# A minibinder for a Brachypodium zinc-binding domain protein

This site asks a binder to cover a broad helical surface rich in aromatic and leucine side chains while also accommodating the charges and exposed backbone of a neighbouring loop. The target is a reverse transcriptase zinc-binding domain-containing protein from Brachypodium distachyon, and the binder is a 69-residue, two-helix miniprotein. All structures and effects described here come from computation, and none is measured.

Target: MFRRRQYTINSSWDCVLCPDGKEETLDHLFFDCLFSRHCWTSLGIAWDMNLPLFDRLRQVSTSWRGGLFWETFILAAWSLWQTRNAKIFENKAPALGHWKARLKTDLALLAFRSQKEEFKSKLAIILAAL

Starting design: NEKEKKKKDKKELKKIFKKPFKDFKKEIEETKKLAKEEGDEEELKMVKKLFKLYYRIKPFALFLVYFLL

A model of the two together, with the target as the first chain:
């Protein structure tokens, strides 16, 4: 296993998920990067980037169907973070299918740990839409 | 003004995540107890995956709250 200080992030502040080389800020990485926007579209989410962060999240949470928005948001963002880290540390190209697979696995774990049928029903709807 | 809004928003996000993470850990521990009582080795493997997820995702959520200014 090759682990070197020569990770590819040293070339700039550029987003490693974004083919157009825009600066990596956390706001860009999670919400506005082309790759990230494709991921959010898979969940039916389009962020209004004219809004401050919490207002943006609140807007989507208000229209979110079936509950579990905050759980889904944090796990989807976690999968984006893992995709970013895989590119930086393992040189793995971002792939929508891999992002979905991680998200589905994590959502299925949430369903496994819950004894409440209502919670499992809500997660099944989200998983089917992915 | 804008600085105050960001501080208020951080507090609200922390509040939104607090109960779900507490419930998540509690349910994992309950699942572990049942799996041990029944000797269900496959369920215990799933419990390990759940704790791994919990201990990674909780600090990540705090990281997001702190750094999304």
């Amino acid at each position: 296993m090759f682990r070197r200080r020569q990770y590819t992030i040293n070339s700039s502040w550029d987003c490693v998920l974004c083919p157009d080389g825009k600066e990596e800020t956390l706001d860009h990485l999670f919400f506005d990067c082309l790759f990230s926007r494709h991921c959010w579209t898979s969940l039916g989410i389009a962020w209004d980037m004219n809004l401050p962060l919490f207002d943006r999240l609140r807007q989507v949470s208000t229209s979110w169907r079936g509950g579990l928005f905050w759980e889904t948001f944090i796990l989807a963002a976690w999968s984006l973070w893992q995709t970013r880290n895989a590119k930086i540390f393992e040189n793995k190209a971002p792939a929508l299918g891999h992002w979905k697979a991680r998200l589905k696995t994590d959502l299925a774990l949430l369903a496994f740990r819950s004894q409440k049928e209502e919670f499992k029903s809500k997660l099944a709807i989200i998983l089917a839409a992915l | 003004n804008e600085k105050e809004k960001k501080k208020k928003d951080k507090k609200e996000l922390k509040k939104i995540f607090k109960k779900p993470f507490k419930d998540f850990k509690k349910e994992i521990e309950e699942t572990k107890k049942l799996a041990k009582e029944e000797g269900d080795e496959e369920e215990l493997k799933m419990v390990k995956k759940l704790f791994k997820l919990y201990y990674r995702i909780k600090p990540f959520a705090l990281f997001l709250v702190y750094f999304l200014l």

Each mutant carries a few swaps in the binder and is compared with the current lead, initially the starting design.

## The aromatic surface and its rim

In the E27Y+E43R+F60W mutant, predicted recognition of the target is far poorer than in the current lead. No reliable pose emerges. In the lead, E27 forms a salt bridge with target R113, E43 lies against target F112, and F60 sits among target F30, I74, A77, W78 and W81. Lost charge pairing and crowding by the larger indole are both plausible causes.

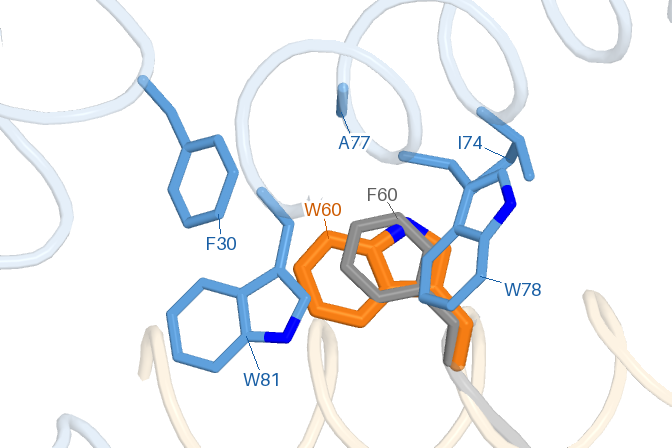
F60W beside target F30, I74, A77, W78 and W81, with the old side chain gray, the new one orange and target residues blue. Dashes in these pictures mark polar contacts in a single prediction; the discussion ignores those that don't recur across predictions.

With L13I+F60W, the binder is predicted to hold the target much less firmly, again without a dependable pose. L13 normally touches target F54 and W70, where a β-branched side chain may fit badly. F60W is common to both mutants so far, which makes it a suspect without isolating it.

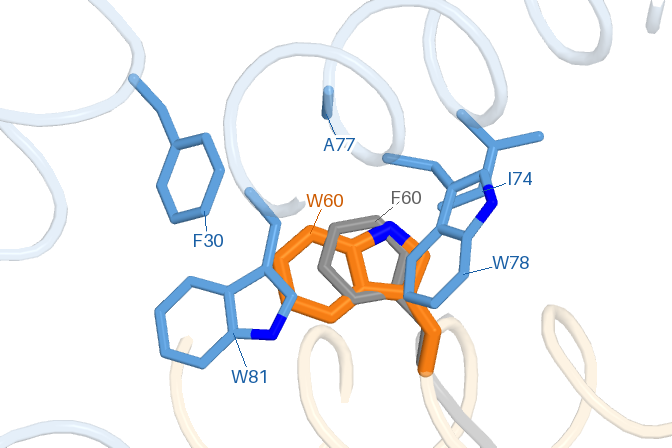
F60W among target F30, I74, A77, W78 and W81.

Following F17D+E43Q+L68Q, modelled binding is greatly reduced, and the complex cannot be placed with confidence. In the lead, F17 covers target W70 and I74, and L68 covers target L26 and L53. Polar groups are probably costly against these greasy patches, though E43Q may contribute.

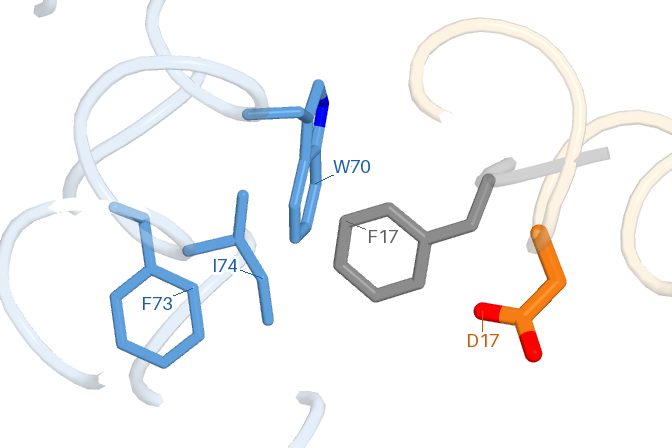
F17D near target W70, F73 and I74, with the mutant laid onto the earlier design's pose.

The predicted interaction between the target and the F24Q+L53N mutant is essentially unaffected. Q24 keeps target R113 but loses target L110, while N53 gives up target L75 and hydrogen bonds to target D106. New contacts from binder F17, P20 and F21 may offset the losses. The lead stays as it is.

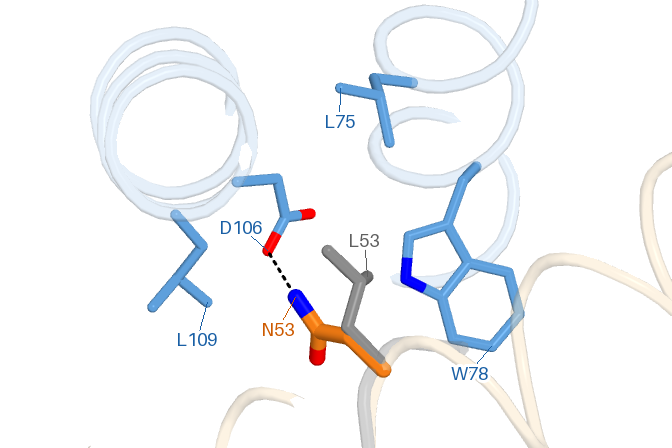
L53N with target L75, W78, D106 and L109.

With F24E+K49M+L64F, the binder likely ranks far below the current lead. There is no trustworthy pose to inspect. The swaps put an acid where F24 meets target L110 and R113, remove the charge beside target L109, and place a rigid ring where L64 meets target F30. Any of these could be responsible.

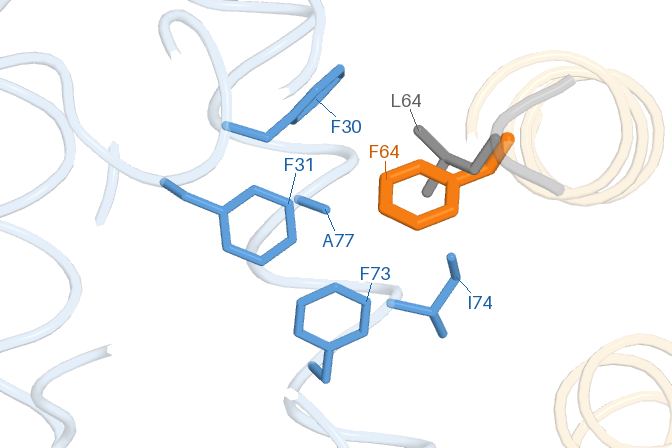
L64F with target F30, F31, F73, I74 and A77.

## The loop edge and the helical face

In the T31N+R56Q mutant, predicted recognition improves over the current lead. T31 only grazes the target loop, whereas N31 rests against target R113 and hydrogen bonds to its backbone, a natural job for an amide. Q56 retains the contact that R56 makes with target W78. The new bond is a plausible source of the gain, although the swaps are not tested separately. Both carry forward.

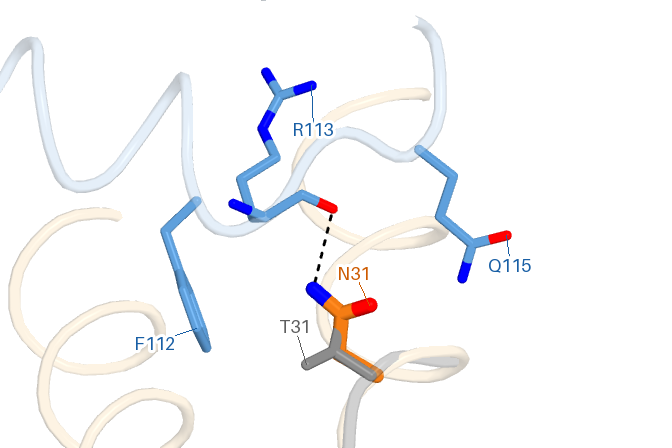
T31N beside target F112, R113 and Q115.

With L13W+L53V+Q56M, the binder is expected to hold the target far less firmly. W13 keeps target F54 but trades target W70 for L57 and F73. The shorter V53 scarcely reaches target D106 and L109, while M56 still meets target W78. Altered packing at binder positions 13 and 53 may explain the drop.

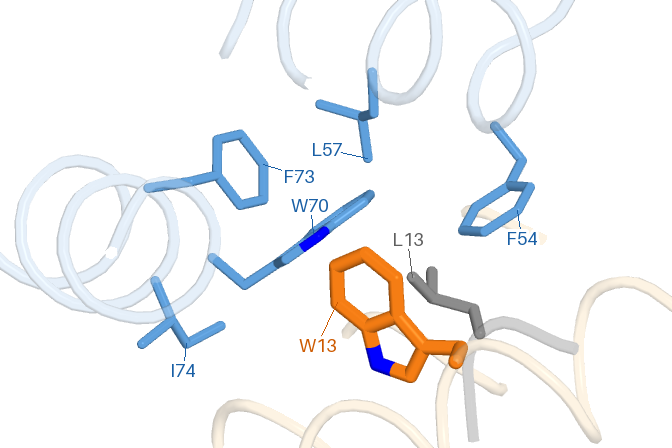
L13W among target F54, L57, W70, F73 and I74.

Following K5Q+E12D+L68M, computed binding is reduced. Q5 loses the lysine's salt bridge with target D55, and D12 leaves target F54 to pair with target R58. M68 keeps target L53 and reaches target F73, but releases target L26, F30 and F31. The new charge pair apparently does not repay these losses.

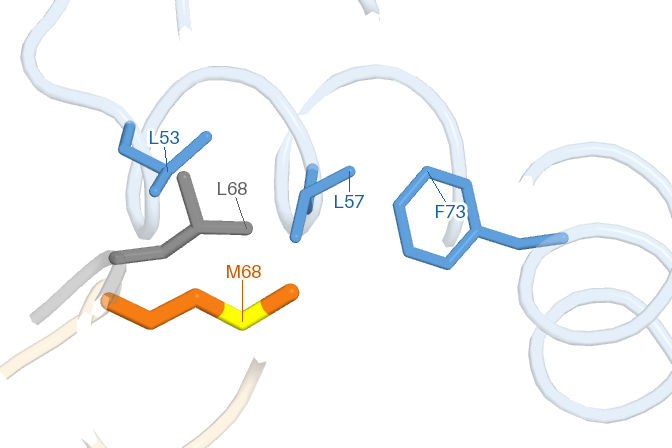
L68M near target L53, L57 and F73, with the old binder laid onto the new pose.

The modelled interaction with the E12R+K49A+L69S mutant suffers badly. R12 still touches target F54 and A49 still touches target L109, while S69 largely withdraws from target L53. Such modest contact changes do not explain so large a fall.

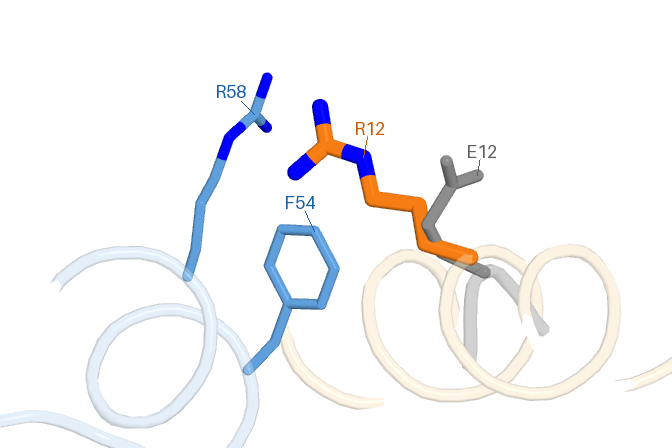
E12R beside target F54 and R58.

With K10R+I57T, the binder likely ranks above the current lead. Position 10 has no lasting target contact before or after. The smaller, more polar T57 keeps target W78 and lets go of target L75, while binder F21 picks up target I74. The helices may settle more comfortably, but the contacts offer no clear explanation. Both swaps join the lead.

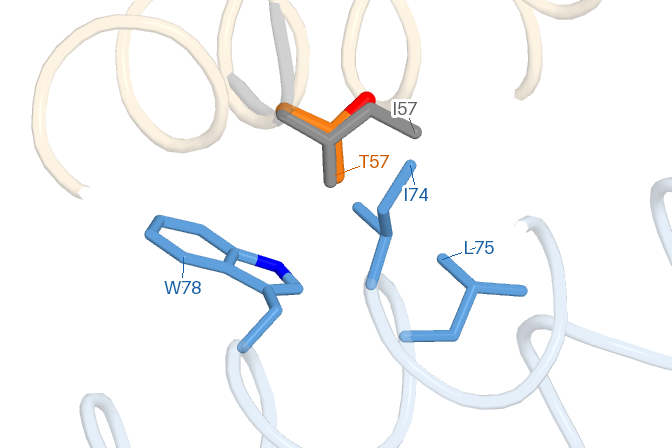
I57T with target I74, L75 and W78.

In the F24M+L50K+L64M mutant, predicted recognition is better than in the current lead. L50 simply rests on target L109 and R113. K50 lies along target L109 and L110 and hydrogen bonds to the backbone of target L110 and F112, as suits a greasy stem ending in an amine. M24 keeps target L110 while releasing R113, and flexible M64 moves from target F30 to F73, I74 and A77. Binder D23 also gains target K116. Credit cannot be divided, and all three swaps carry forward.

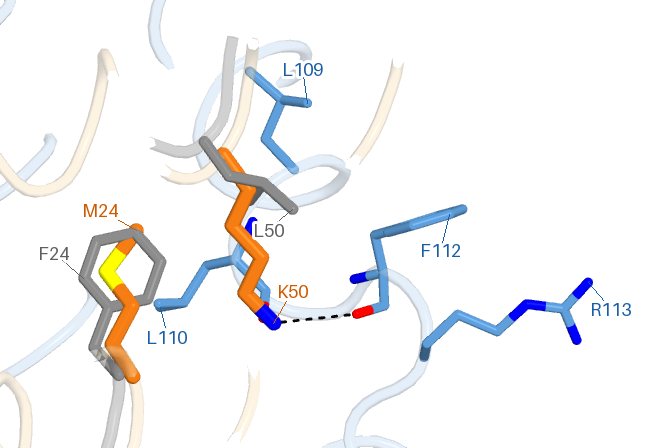
L50K and F24M with target L109, L110, F112 and R113.

## Polar contacts and the packing beneath them

With E27K+F63Y+L68P, the binder is predicted to hold the target much less firmly, and its placement becomes uncertain. In the lead, E27 now hydrogen bonds to target S114, F63 meets target L26 and W81, and L68 meets target L26, F30 and L53. A reversed charge, an added hydroxyl and a helix-breaking proline could each do harm.

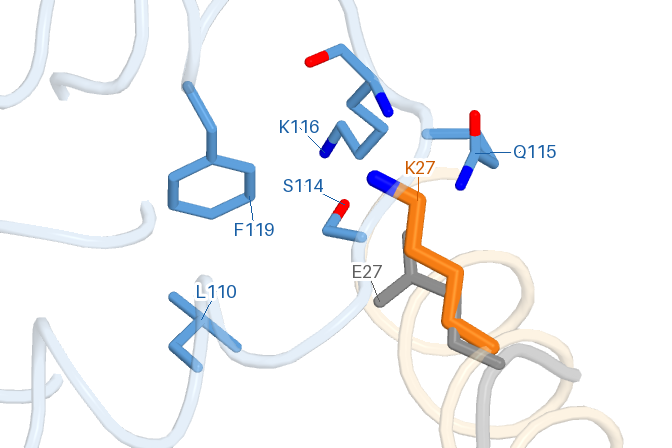
E27K near target L110, S114, Q115, K116 and F119, with the mutant laid onto the earlier design's pose.

Following E12I+E27Q, expected binding is sharply reduced. I12 keeps target F54, but Q27 loses the hydrogen bond to target S114 and only skims the loop. The pose shifts, separating binder D23 from target K116 and breaking the bond from K50 to the target L110 backbone. This suggests that the carboxylate helps position the loop contacts, though E12I is not cleared.

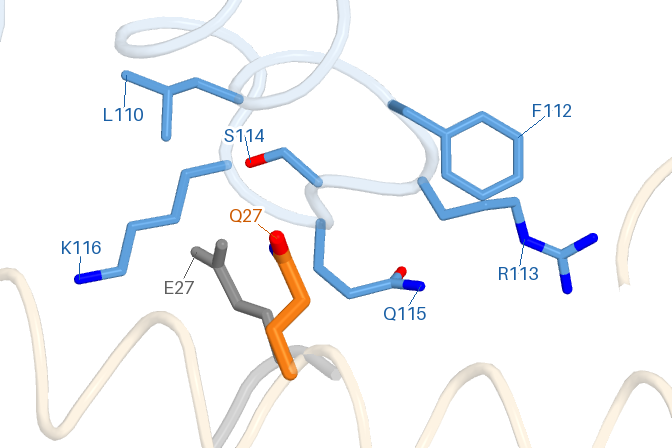
E27Q with target L110, F112, R113, S114, Q115 and K116.

The predicted interaction with the D23A+L53V mutant suffers. A23 forfeits the salt bridge to target K116, and V53 keeps target D106 but loses target L75. Binder E43 and M46 also leave target F112, and K50 loses its bond to the target L110 backbone, so the loop edge seems to loosen.

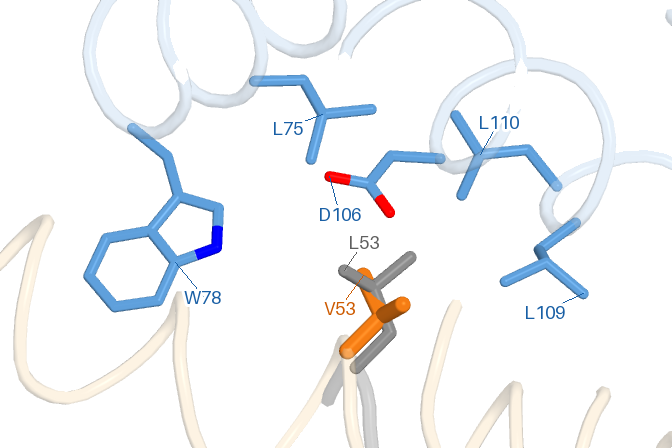
L53V with target L75, W78, D106, L109 and L110.

With L53T+F60Y, the binder likely ranks far below the current lead, and no convincing pose is found. The lead's L53 touches target L75 and D106, and F60 touches target F30, A77, W78 and W81. Tyrosine's hydroxyl may lack room or a partner there, while threonine may be too short at position 53.

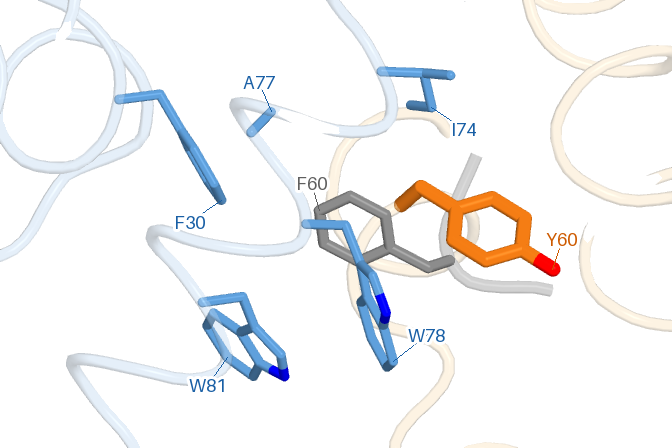
F60Y among target F30, I74, A77, W78 and W81.

In the E12D+F60L mutant, modelled recognition is far poorer than in the current lead, with no settled pose. Leucine remains hydrophobic but lacks the flat ring that F60 presents to the target's aromatics. E12D also appears in an earlier weakened mutant, where it leaves target F54, so the blame may be shared.

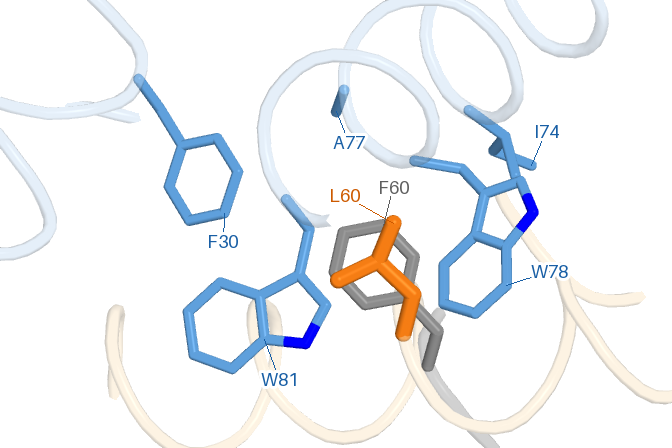
F60L among target F30, I74, A77, W78 and W81, with the mutant laid onto the earlier design's pose.

With L13I+F21N, the binder is expected to hold the target far less firmly. I13 retains target F54 but loses target L57 and W70, and N21 gives up target I74. The pose moves, and binder F17, P20 and D23 each lose a partner. Helix 1 appears to depend on this hydrophobic strip for its seating.

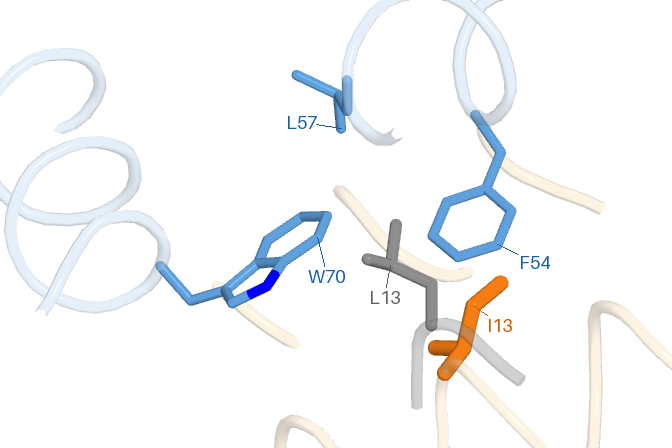
L13I with target F54, L57 and W70.

Following N31S+E43T+L69V, predicted binding is about unaltered. S31 still touches target R113 but loses the backbone hydrogen bond. T43 keeps target F112 and replaces a salt bridge to target R113 with a hydrogen bond, while V69 mostly leaves target L53. A new salt bridge from binder D40 to target R113 may compensate. These swaps are not kept.

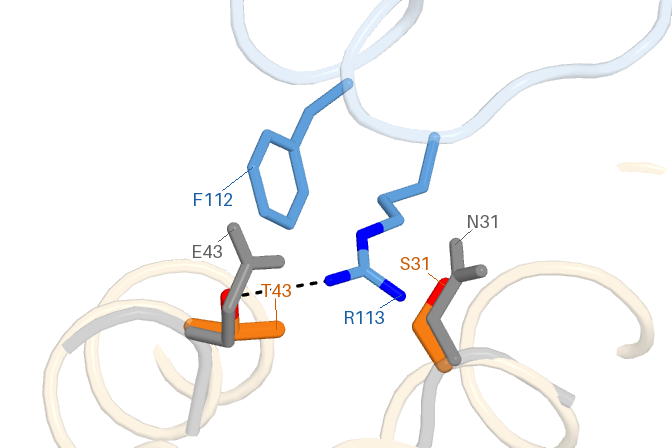
E43T and N31S beside target F112 and R113.

The computed interaction with the E12Y+E27D+F60M mutant suffers severely. Y12 leaves target F54, the shorter D27 loses target S114, and M60 merely brushes target I74 in place of the aromatic cluster. The binder shifts, and K5 loses its salt bridge to target D55. With so much moving, no single cause stands out.

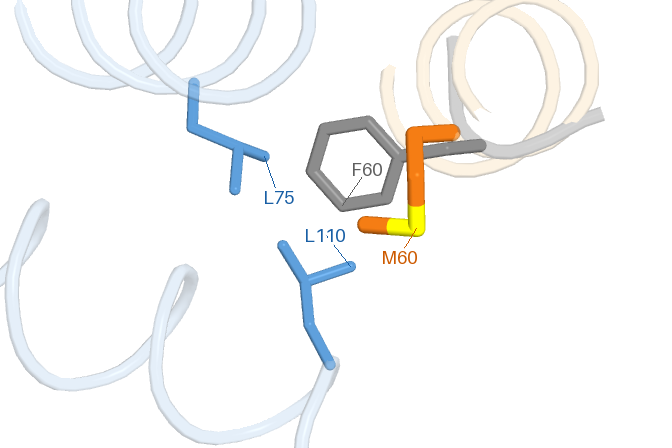
F60M with target L75 and L110, with the old binder laid onto the new pose.

## The whole interface

The best design carries K10R+F24M+T31N+L50K+R56Q+I57T+L64M. It is predicted to bind far better than the starting design, and its interface is modelled with confidence.

Final design: NEKEKKKKDRKELKKIFKKPFKDMKKEIEENKKLAKEEGDEEELKMVKKKFKLYYQTKPFALFMVYFLL

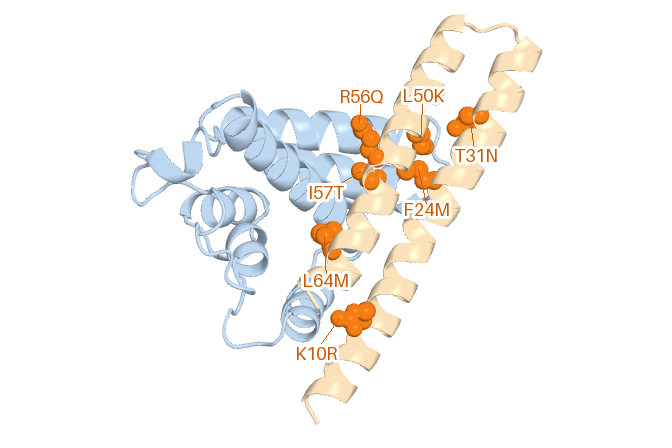
The whole final complex, with the target pale blue, the binder pale orange and side chains that differ from the start as orange spheres.

Because swaps always come in groups, preferences at single positions are inferences. The predictions favor a hydrophobic centre, with binder F60 among target F30, A77, W78 and W81. Every mutant with tryptophan, tyrosine, leucine or methionine there fares far worse. Around it, they favor leucine at 13 and phenylalanine at 17 and 21 against target F54, W70 and I74, flexible methionine at 24 and 64, and leucine at 68.

At the target loop, the predictions favor polar side chains with the right reach: D23 for target K116, E27 for target S114, and K50 for the backbone of target L110 and F112. At the other end, they favor keeping binder K5 paired with target D55 and E12 against target F54. Binder positions 31, 43 and 53 tolerate some polar alternatives, and Q56 and T57 sit acceptably against target W78. The changes to avoid are replacing F60 or E27, reshaping L13, shortening L53 to valine or threonine, and putting polar groups into the hydrophobic strip of helix 1.